The target is an Hpt domain-containing protein from Shinella sp.

Target sequence: MDMNEIKEIFFQECEEQLAELESGLLKLNDGDRDPETVNAVFRAVHSIKGGAGAFGLDDLVSFAHVFETTLDCVRSNKLEPTQDVLKVMLKSADVLADLTNAARDGGSVDEARSRTLIRELEALAHGEVPAAAEAPAPKPAAAAPKAAAPAPVAVEKPPVNDEGFQP

Starting minibinder: SMSAEELLEKLRELIERLRREGYMSRRDGQEIFDLIREIGRKLGAEEAFAKMVEIDEEFMERGVSMRLFLDIMEARLDQLRRVYRRQQ

The two are predicted to dock like this:
Amino acid sequence: MDMNEIKEIFFQECEEQLAELESGLLKLNDGDRDPETVNAVFRAVHSIKGGAGAFGLDDLVSFAHVFETTLDCVRSNKLEPTQDVLKVMLKSADVLADLTNAARDGGSVDEARSRTLIRELEALAHGEVPAAAEAPAPKPAAAAPKAAAPAPVAVEKPPVNDEGFQP
Amino acid sequence: SMSAEELLEKLRELIERLRREGYMSRRDGQEIFDLIREIGRKLGAEEAFAKMVEIDEEFMERGVSMRLFLDIMEARLDQLRRVYRRQQ
């Protein structure tokens, strides 16, 4: 088996991991707070980082690392996955996909968008509020000013818990 | 010496045993990494999997849970199995 064949296996895995990442982020956006959902999202990004490192895909490694670090804050309960946070993460998943496809097929990537999301992810990891919305002076309630938690709107309800695997 | 197939089964059994026991030592983690590297060598993918292990080792120094660690190691096992099957 030559190195190009091994690299293609990596990119097929990345496609699967990108789908798992998006699916998990959408579940969180719909109100799922099962720790396993967060773990699955984190594993997907870490897996892409590992494969990218194996093949020297430095831009992909660098973005995945920042994304992974911010996801680790969610996994460790240092960052609440509010709607504003999840919006940044969904955009970051799109950039991760673009970087992966560019590495696979030689296409281009919007570097300014990637740099902007790196800054936003780093800000979230340091406990700063996302700038994505100029949230209306959080009138809801309370003036209980936590950094990142404006939307308890779990409106819809928890989806049925879809963990089908209880081992 | 063990075949790649035998080493893959050994790695699977080790991960499953650690999940069932609910605890692991640092030596257990090192044994997993050594198995991944050895299987990578037998499959002709030594450099790729050695680099993945380096990244995993660096991440472990941050203090991940045992469950998350084993989930990542199971993903490495699945990647090794994909390479193995392509060679069959």

All structures and binding effects here are computed estimates that only experiments could confirm.

The first variant combines K51Y and D71N. Binder K51 rests on target G53 and A54, while D71 forms a salt bridge with target R43 but lies near the like-charged E36. The pair underperforms in silico, so the starting design remains the incumbent. The binder shifts, Y51 lies against target G51 and A54, and N71 has no lasting partner. Losing the bridge may outweigh any relief from repulsion.

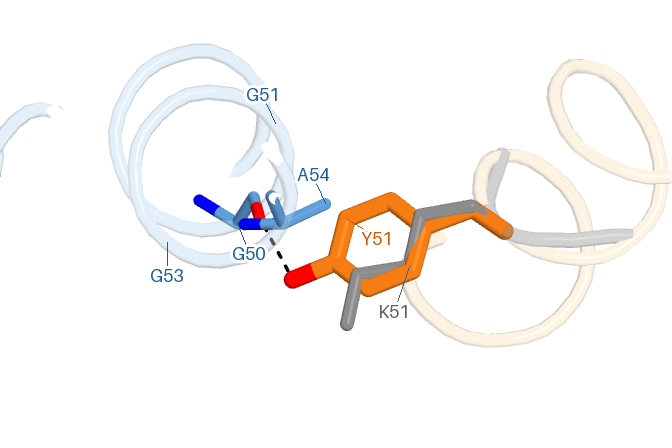
K51Y beside target G50, G51, G53 and A54, with the old side chain gray, the new one orange and target residues blue. Here and below, any dashes link polar atoms that lie close in one sampled model; the discussion ignores those that don't recur across predictions.

D56S shortens a helix 3 aspartate that hydrogen-bonds to target H46. The calculation strongly disfavors it. Serine finds no steady contact and the binder docks differently, suggesting that the longer, charged side chain helps fix its position.

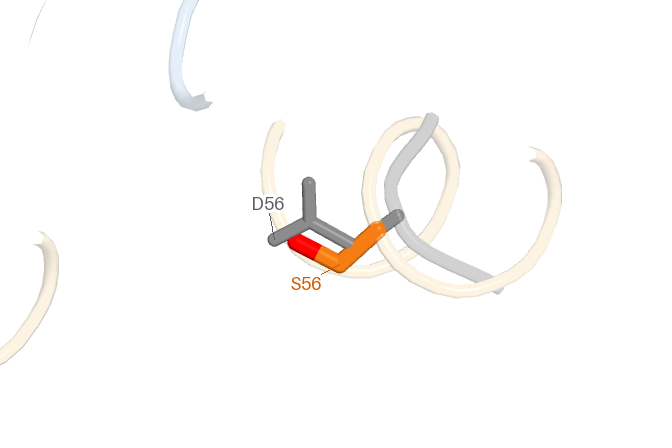
D56S, with no target residue near enough to draw.

R76H replaces a helix 4 arginine that only grazes target H46 and G50. This variant underperforms. Histidine keeps no steady hold on the target, but so little contact is lost that the cause is unclear.

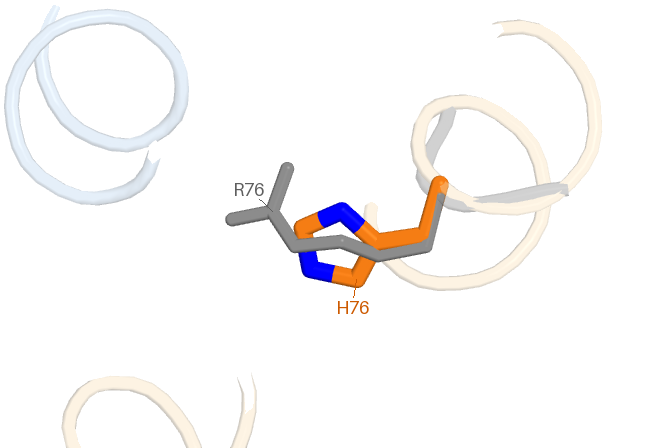
R76H, with no target residue within drawing range.

Next come A48S and L68M. Binder A48 brushes target A54 and F55, and L68 nestles against target F42, R43 and R75. The combination is disfavored. S48 hydrogen-bonds to the backbone of A54, while M68 trades R75 for N39 in a shifted pose. Flexible methionine may fit less snugly than leucine, though either edit could be responsible.

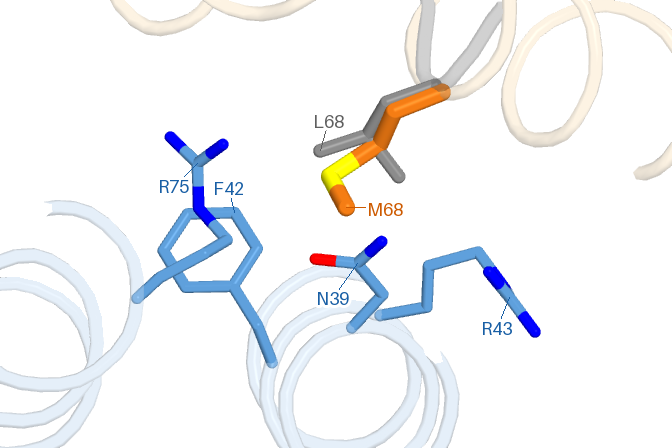
L68M among target N39, F42, R43 and R75.

I55Q and Q79H alter an isoleucine lying on target G50 and a glutamine at the fringe of target E13. In silico, the variant underperforms the incumbent. Q55 hydrogen-bonds to the G50 backbone and H79 to E13, but the pose moves and binder K51 leaves target G53. The new bonds may not repay the cost of stripping water from polar groups.

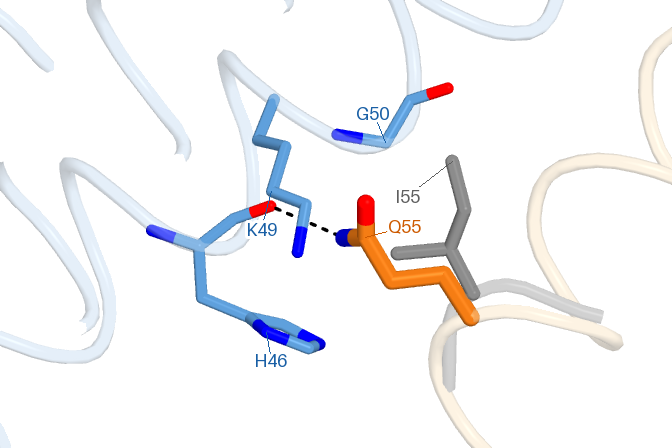
I55Q near target H46, K49 and G50.

D56Y and R67W put aromatic rings in place of the aspartate bonded to target H46 and an arginine salt-bridged to target E36. The result is heavily disfavored, and no reliable complex emerges. Both edits swap a charged interaction for bulk, and the earlier serine result suggests that losing D56 could be enough.

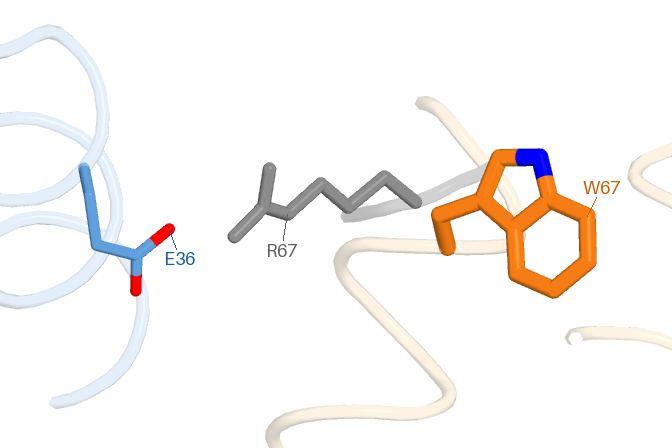
R67W beside target E36.

I55F changes the helix 3 isoleucine over target G50 to an aromatic residue. It outperforms in silico and becomes the incumbent. As the pose adjusts, the ring covers target K49, G50, G53 and V61. Glycines leave a helix backbone exposed, and a flat, nonpolar ring probably covers this surface better than isoleucine or glutamine does.

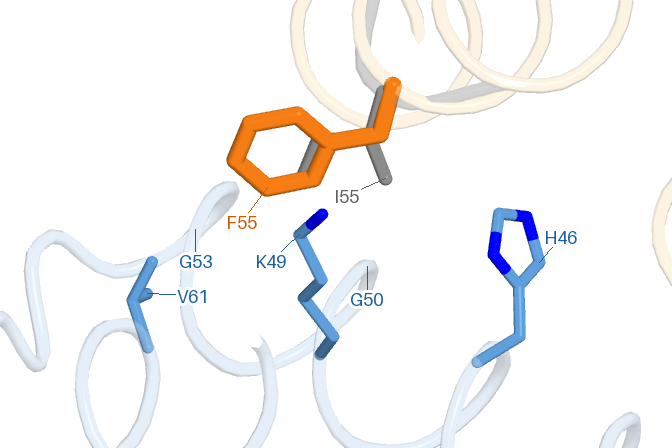
I55F with target H46, K49, G50, G53 and V61.

Y23W, M24L and R82V arrive together. Binder loop residues Y23 and M24 touch E163 and F165 in the target's tail, while R82 forms salt bridges with target E13 and E16. The variant underperforms by a wide margin. The new loop residues only skim the tail, and V82 retains just a contact with target I9. The lost charge pairing is a plausible cause, although the loop edits may contribute.

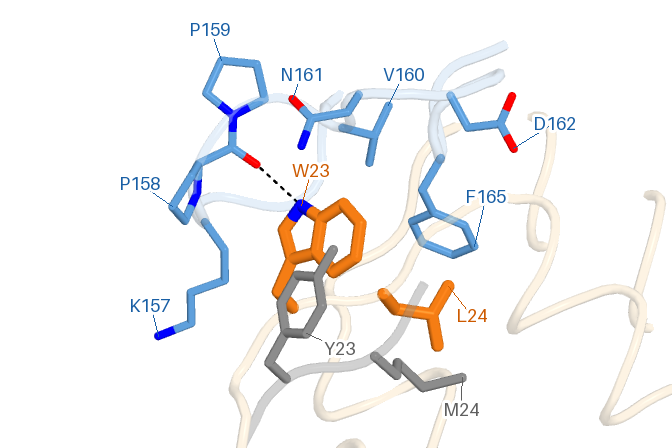
Y23W and M24L beside target K157 through D162 and F165.

L43D and E61R affect binder residues that merely brush target M1 and K157, respectively. The calculation sharply disfavors them and yields no dependable pose. Such faint contacts explain little, but a charge replacing a helix 2 leucine might disturb the binder's own fold.

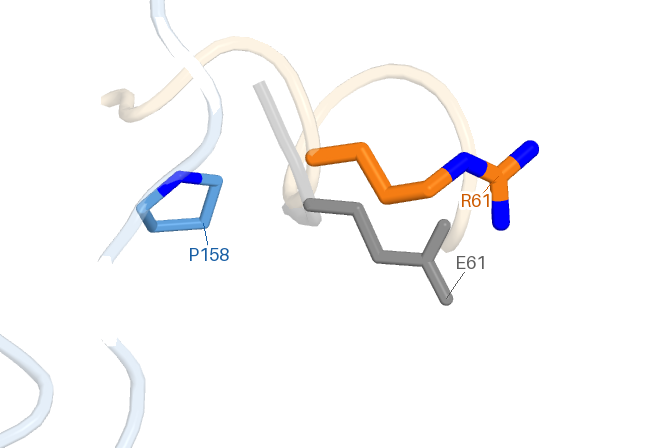
E61R near target P158.

L8M edits a helix 1 residue with no regular target contact, and R67K edits the partner of target E36. This pair is favored, and both edits are carried forward. K67 preserves the salt bridge and M8 stays off the interface. A positive charge appears to suit position 67, but the contacts do not explain the gain.

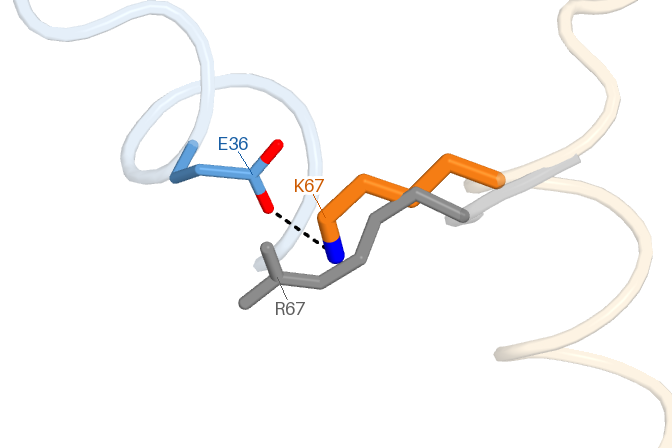
R67K beside target E36.

The next variant carries A48P, V83I and R86A. In the incumbent, A48 lightly touches target A54 and F55, V83 meets target I6, and R86 lies along target M1 and I9. The trio outperforms and takes over as incumbent. P48 settles against target M3 and F55, I83 reaches I9 and F10, and A86 largely withdraws. Closer packing on this nonpolar patch may be the benefit, though no edit can be credited alone.

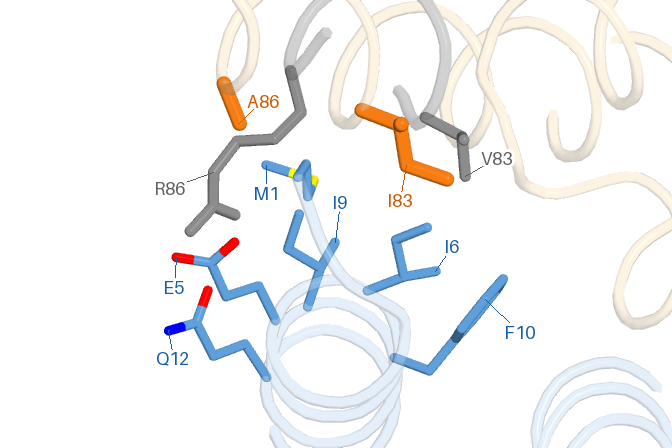
V83I and R86A near target M1, I6, I9 and F10.

P48L, L68W and Q79H are tried together. Binder P48 contacts target M3 and F55, L68 sits among target N39, F42, R43 and R75, and Q79 now hydrogen-bonds to target E13. The variant is strongly disfavored, with no trustworthy docking. Tryptophan may crowd the leucine's site, but the other edits also alter existing contacts.

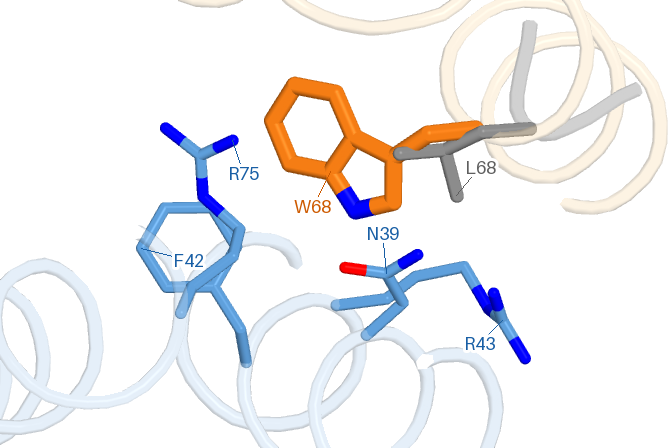
L68W among target N39, F42, R43 and R75.

R76M revisits the arginine at the edge of target H46 and G50. It underperforms badly, and the complex cannot be placed with confidence. Together with the histidine result, this suggests that the arginine's charge or its role within the binder matters in a way its sparse contacts do not reveal.

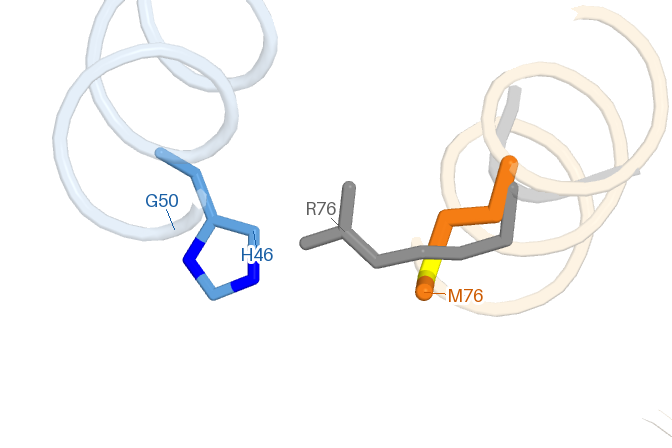
R76M near target H46 and G50.

S25W and M60L both face the target's tail, where binder S25 skims E163 through F165 and M60 leans on F165. The calculation finds little to choose between variant and incumbent, so neither edit is kept. W25 meets target K157 and L60 meets V153, while several contacts with F165 disappear. The tail may be flexible enough to exchange one set of contacts for another.

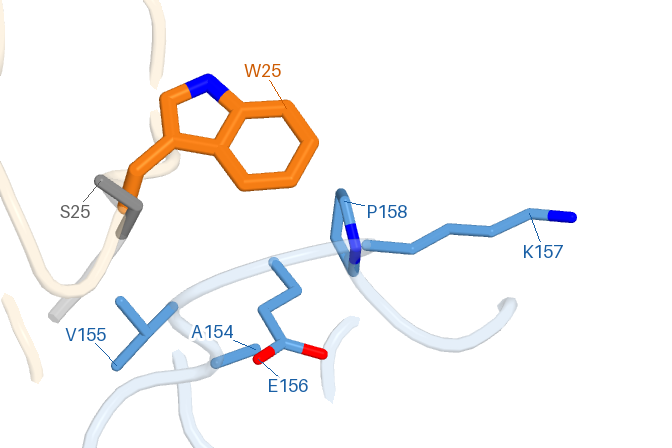
S25W beside target A154 through P158.

M52W and L68H replace a methionine on target F10 and G50 and the leucine beside target F42 and R43. This pair is disfavored by a large margin. W52 adds contact with target G51 and a hydrogen bond to the G50 backbone, but H68 loses R43 and R75. A polar ring may suit the leucine's site poorly, or tryptophan may be too large at 52.

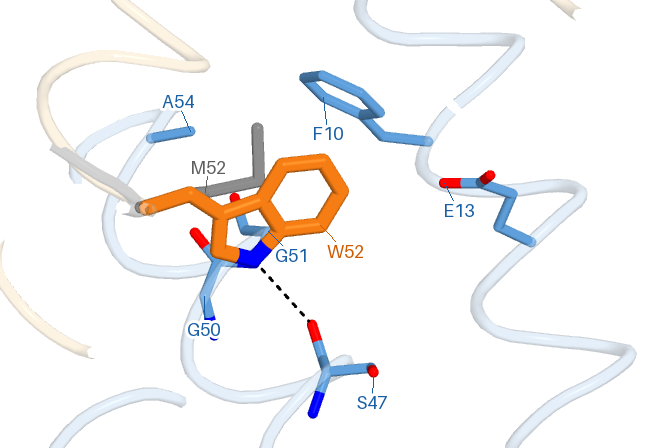
M52W with target F10, E13, S47, G50, G51 and A54.

F59L and M66P change a phenylalanine resting on target F42 and H46 and a methionine that grazes the tail. The variant outperforms in silico, making it the new incumbent. L59 keeps the same partners, while binder E58 gains a salt bridge to target K49 and binder R62 reaches F42. The smaller leucine may let helix 3 seat more closely, or proline may steady the beginning of helix 4.

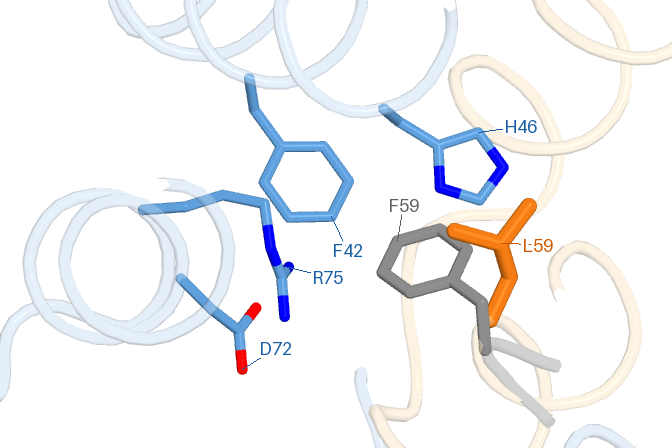
F59L with target F42, H46, D72 and R75.

R82K and I83V shorten the arginine that bridges target E13 and E16 and the isoleucine now touching target I6. The two designs come out about level, and the incumbent stays. K82 holds E13 but loses E16, and V83 still meets I6. Keeping a positive charge toward E13 may be sufficient.

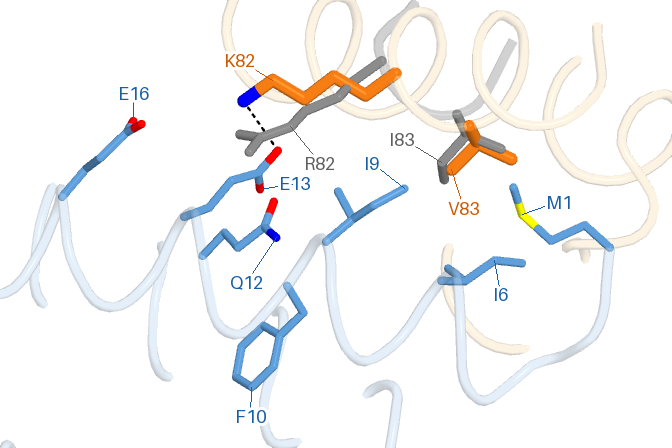
R82K and I83V near target I6, I9, E13 and E16.

R62S, G63R and V64L span the end of helix 3 and the following loop. Binder R62 forms salt bridges with target E68 and D72 and hydrogen-bonds to T69, while G63 and V64 border target R75. The calculation shows no real preference, so the edits are dropped. S62 gives up those bonds, R63 only skims R75, and L64 adds contact with target F42. The added packing may offset the loss, or the bridges may contribute little.

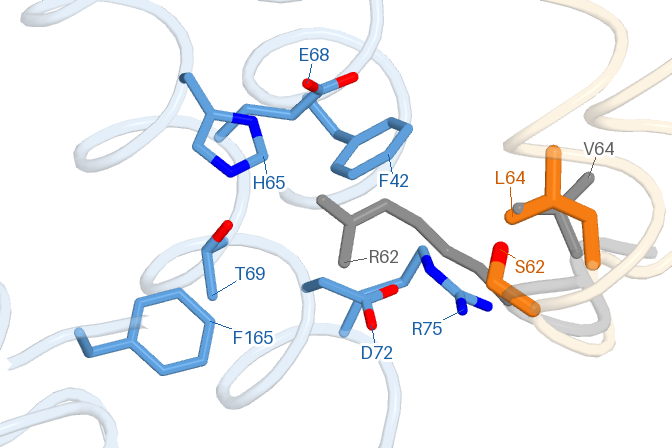
R62S and V64L near target F42, E68, T69, D72 and R75.

The best design overall carries L8M, A48P, I55F, F59L, M66P, R67K, V83I and R86A. It far outperforms the start in silico, and its interface is predicted with confidence.

Final minibinder: SMSAEELMEKLRELIERLRREGYMSRRDGQEIFDLIREIGRKLGAEEPFAKMVEFDEELMERGVSPKLFLDIMEARLDQLRRIYRAQQ

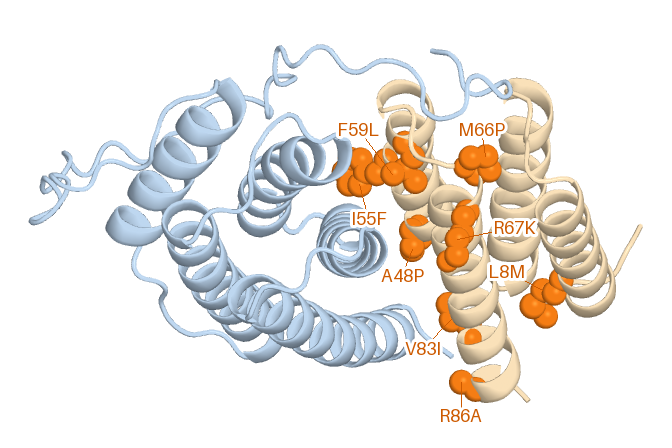
The final complex, with the target pale blue, the binder pale orange and side chains that differ from the start as orange spheres.

The predictions favor a binder whose helices 3 and 4 lay nonpolar side chains across the target. The clearest preference is phenylalanine at binder position 55, over the glycine-rich surface around target G50 and G53. Favored designs also have methionine at 52, leucines at 59 and 68 against target F42, proline at 48 against target M3 and F55, and isoleucine or valine at 83 near target I6, although these were only varied alongside other edits.

Around that packing, the calculation favors aspartate at 56 for target H46, arginine at 76 despite its few contacts, and a positive residue at both 67, facing target E36, and 82, facing target E13. Binder D71 also seems worth keeping opposite target R43. Disfavored variants suggest avoiding tryptophan at 52, 67 or 68, polar replacements at 55 or 68, and aspartate at 43. Extra hydrogen bonds alone do not ensure better predicted binding, and contacts with the target's tail appear interchangeable.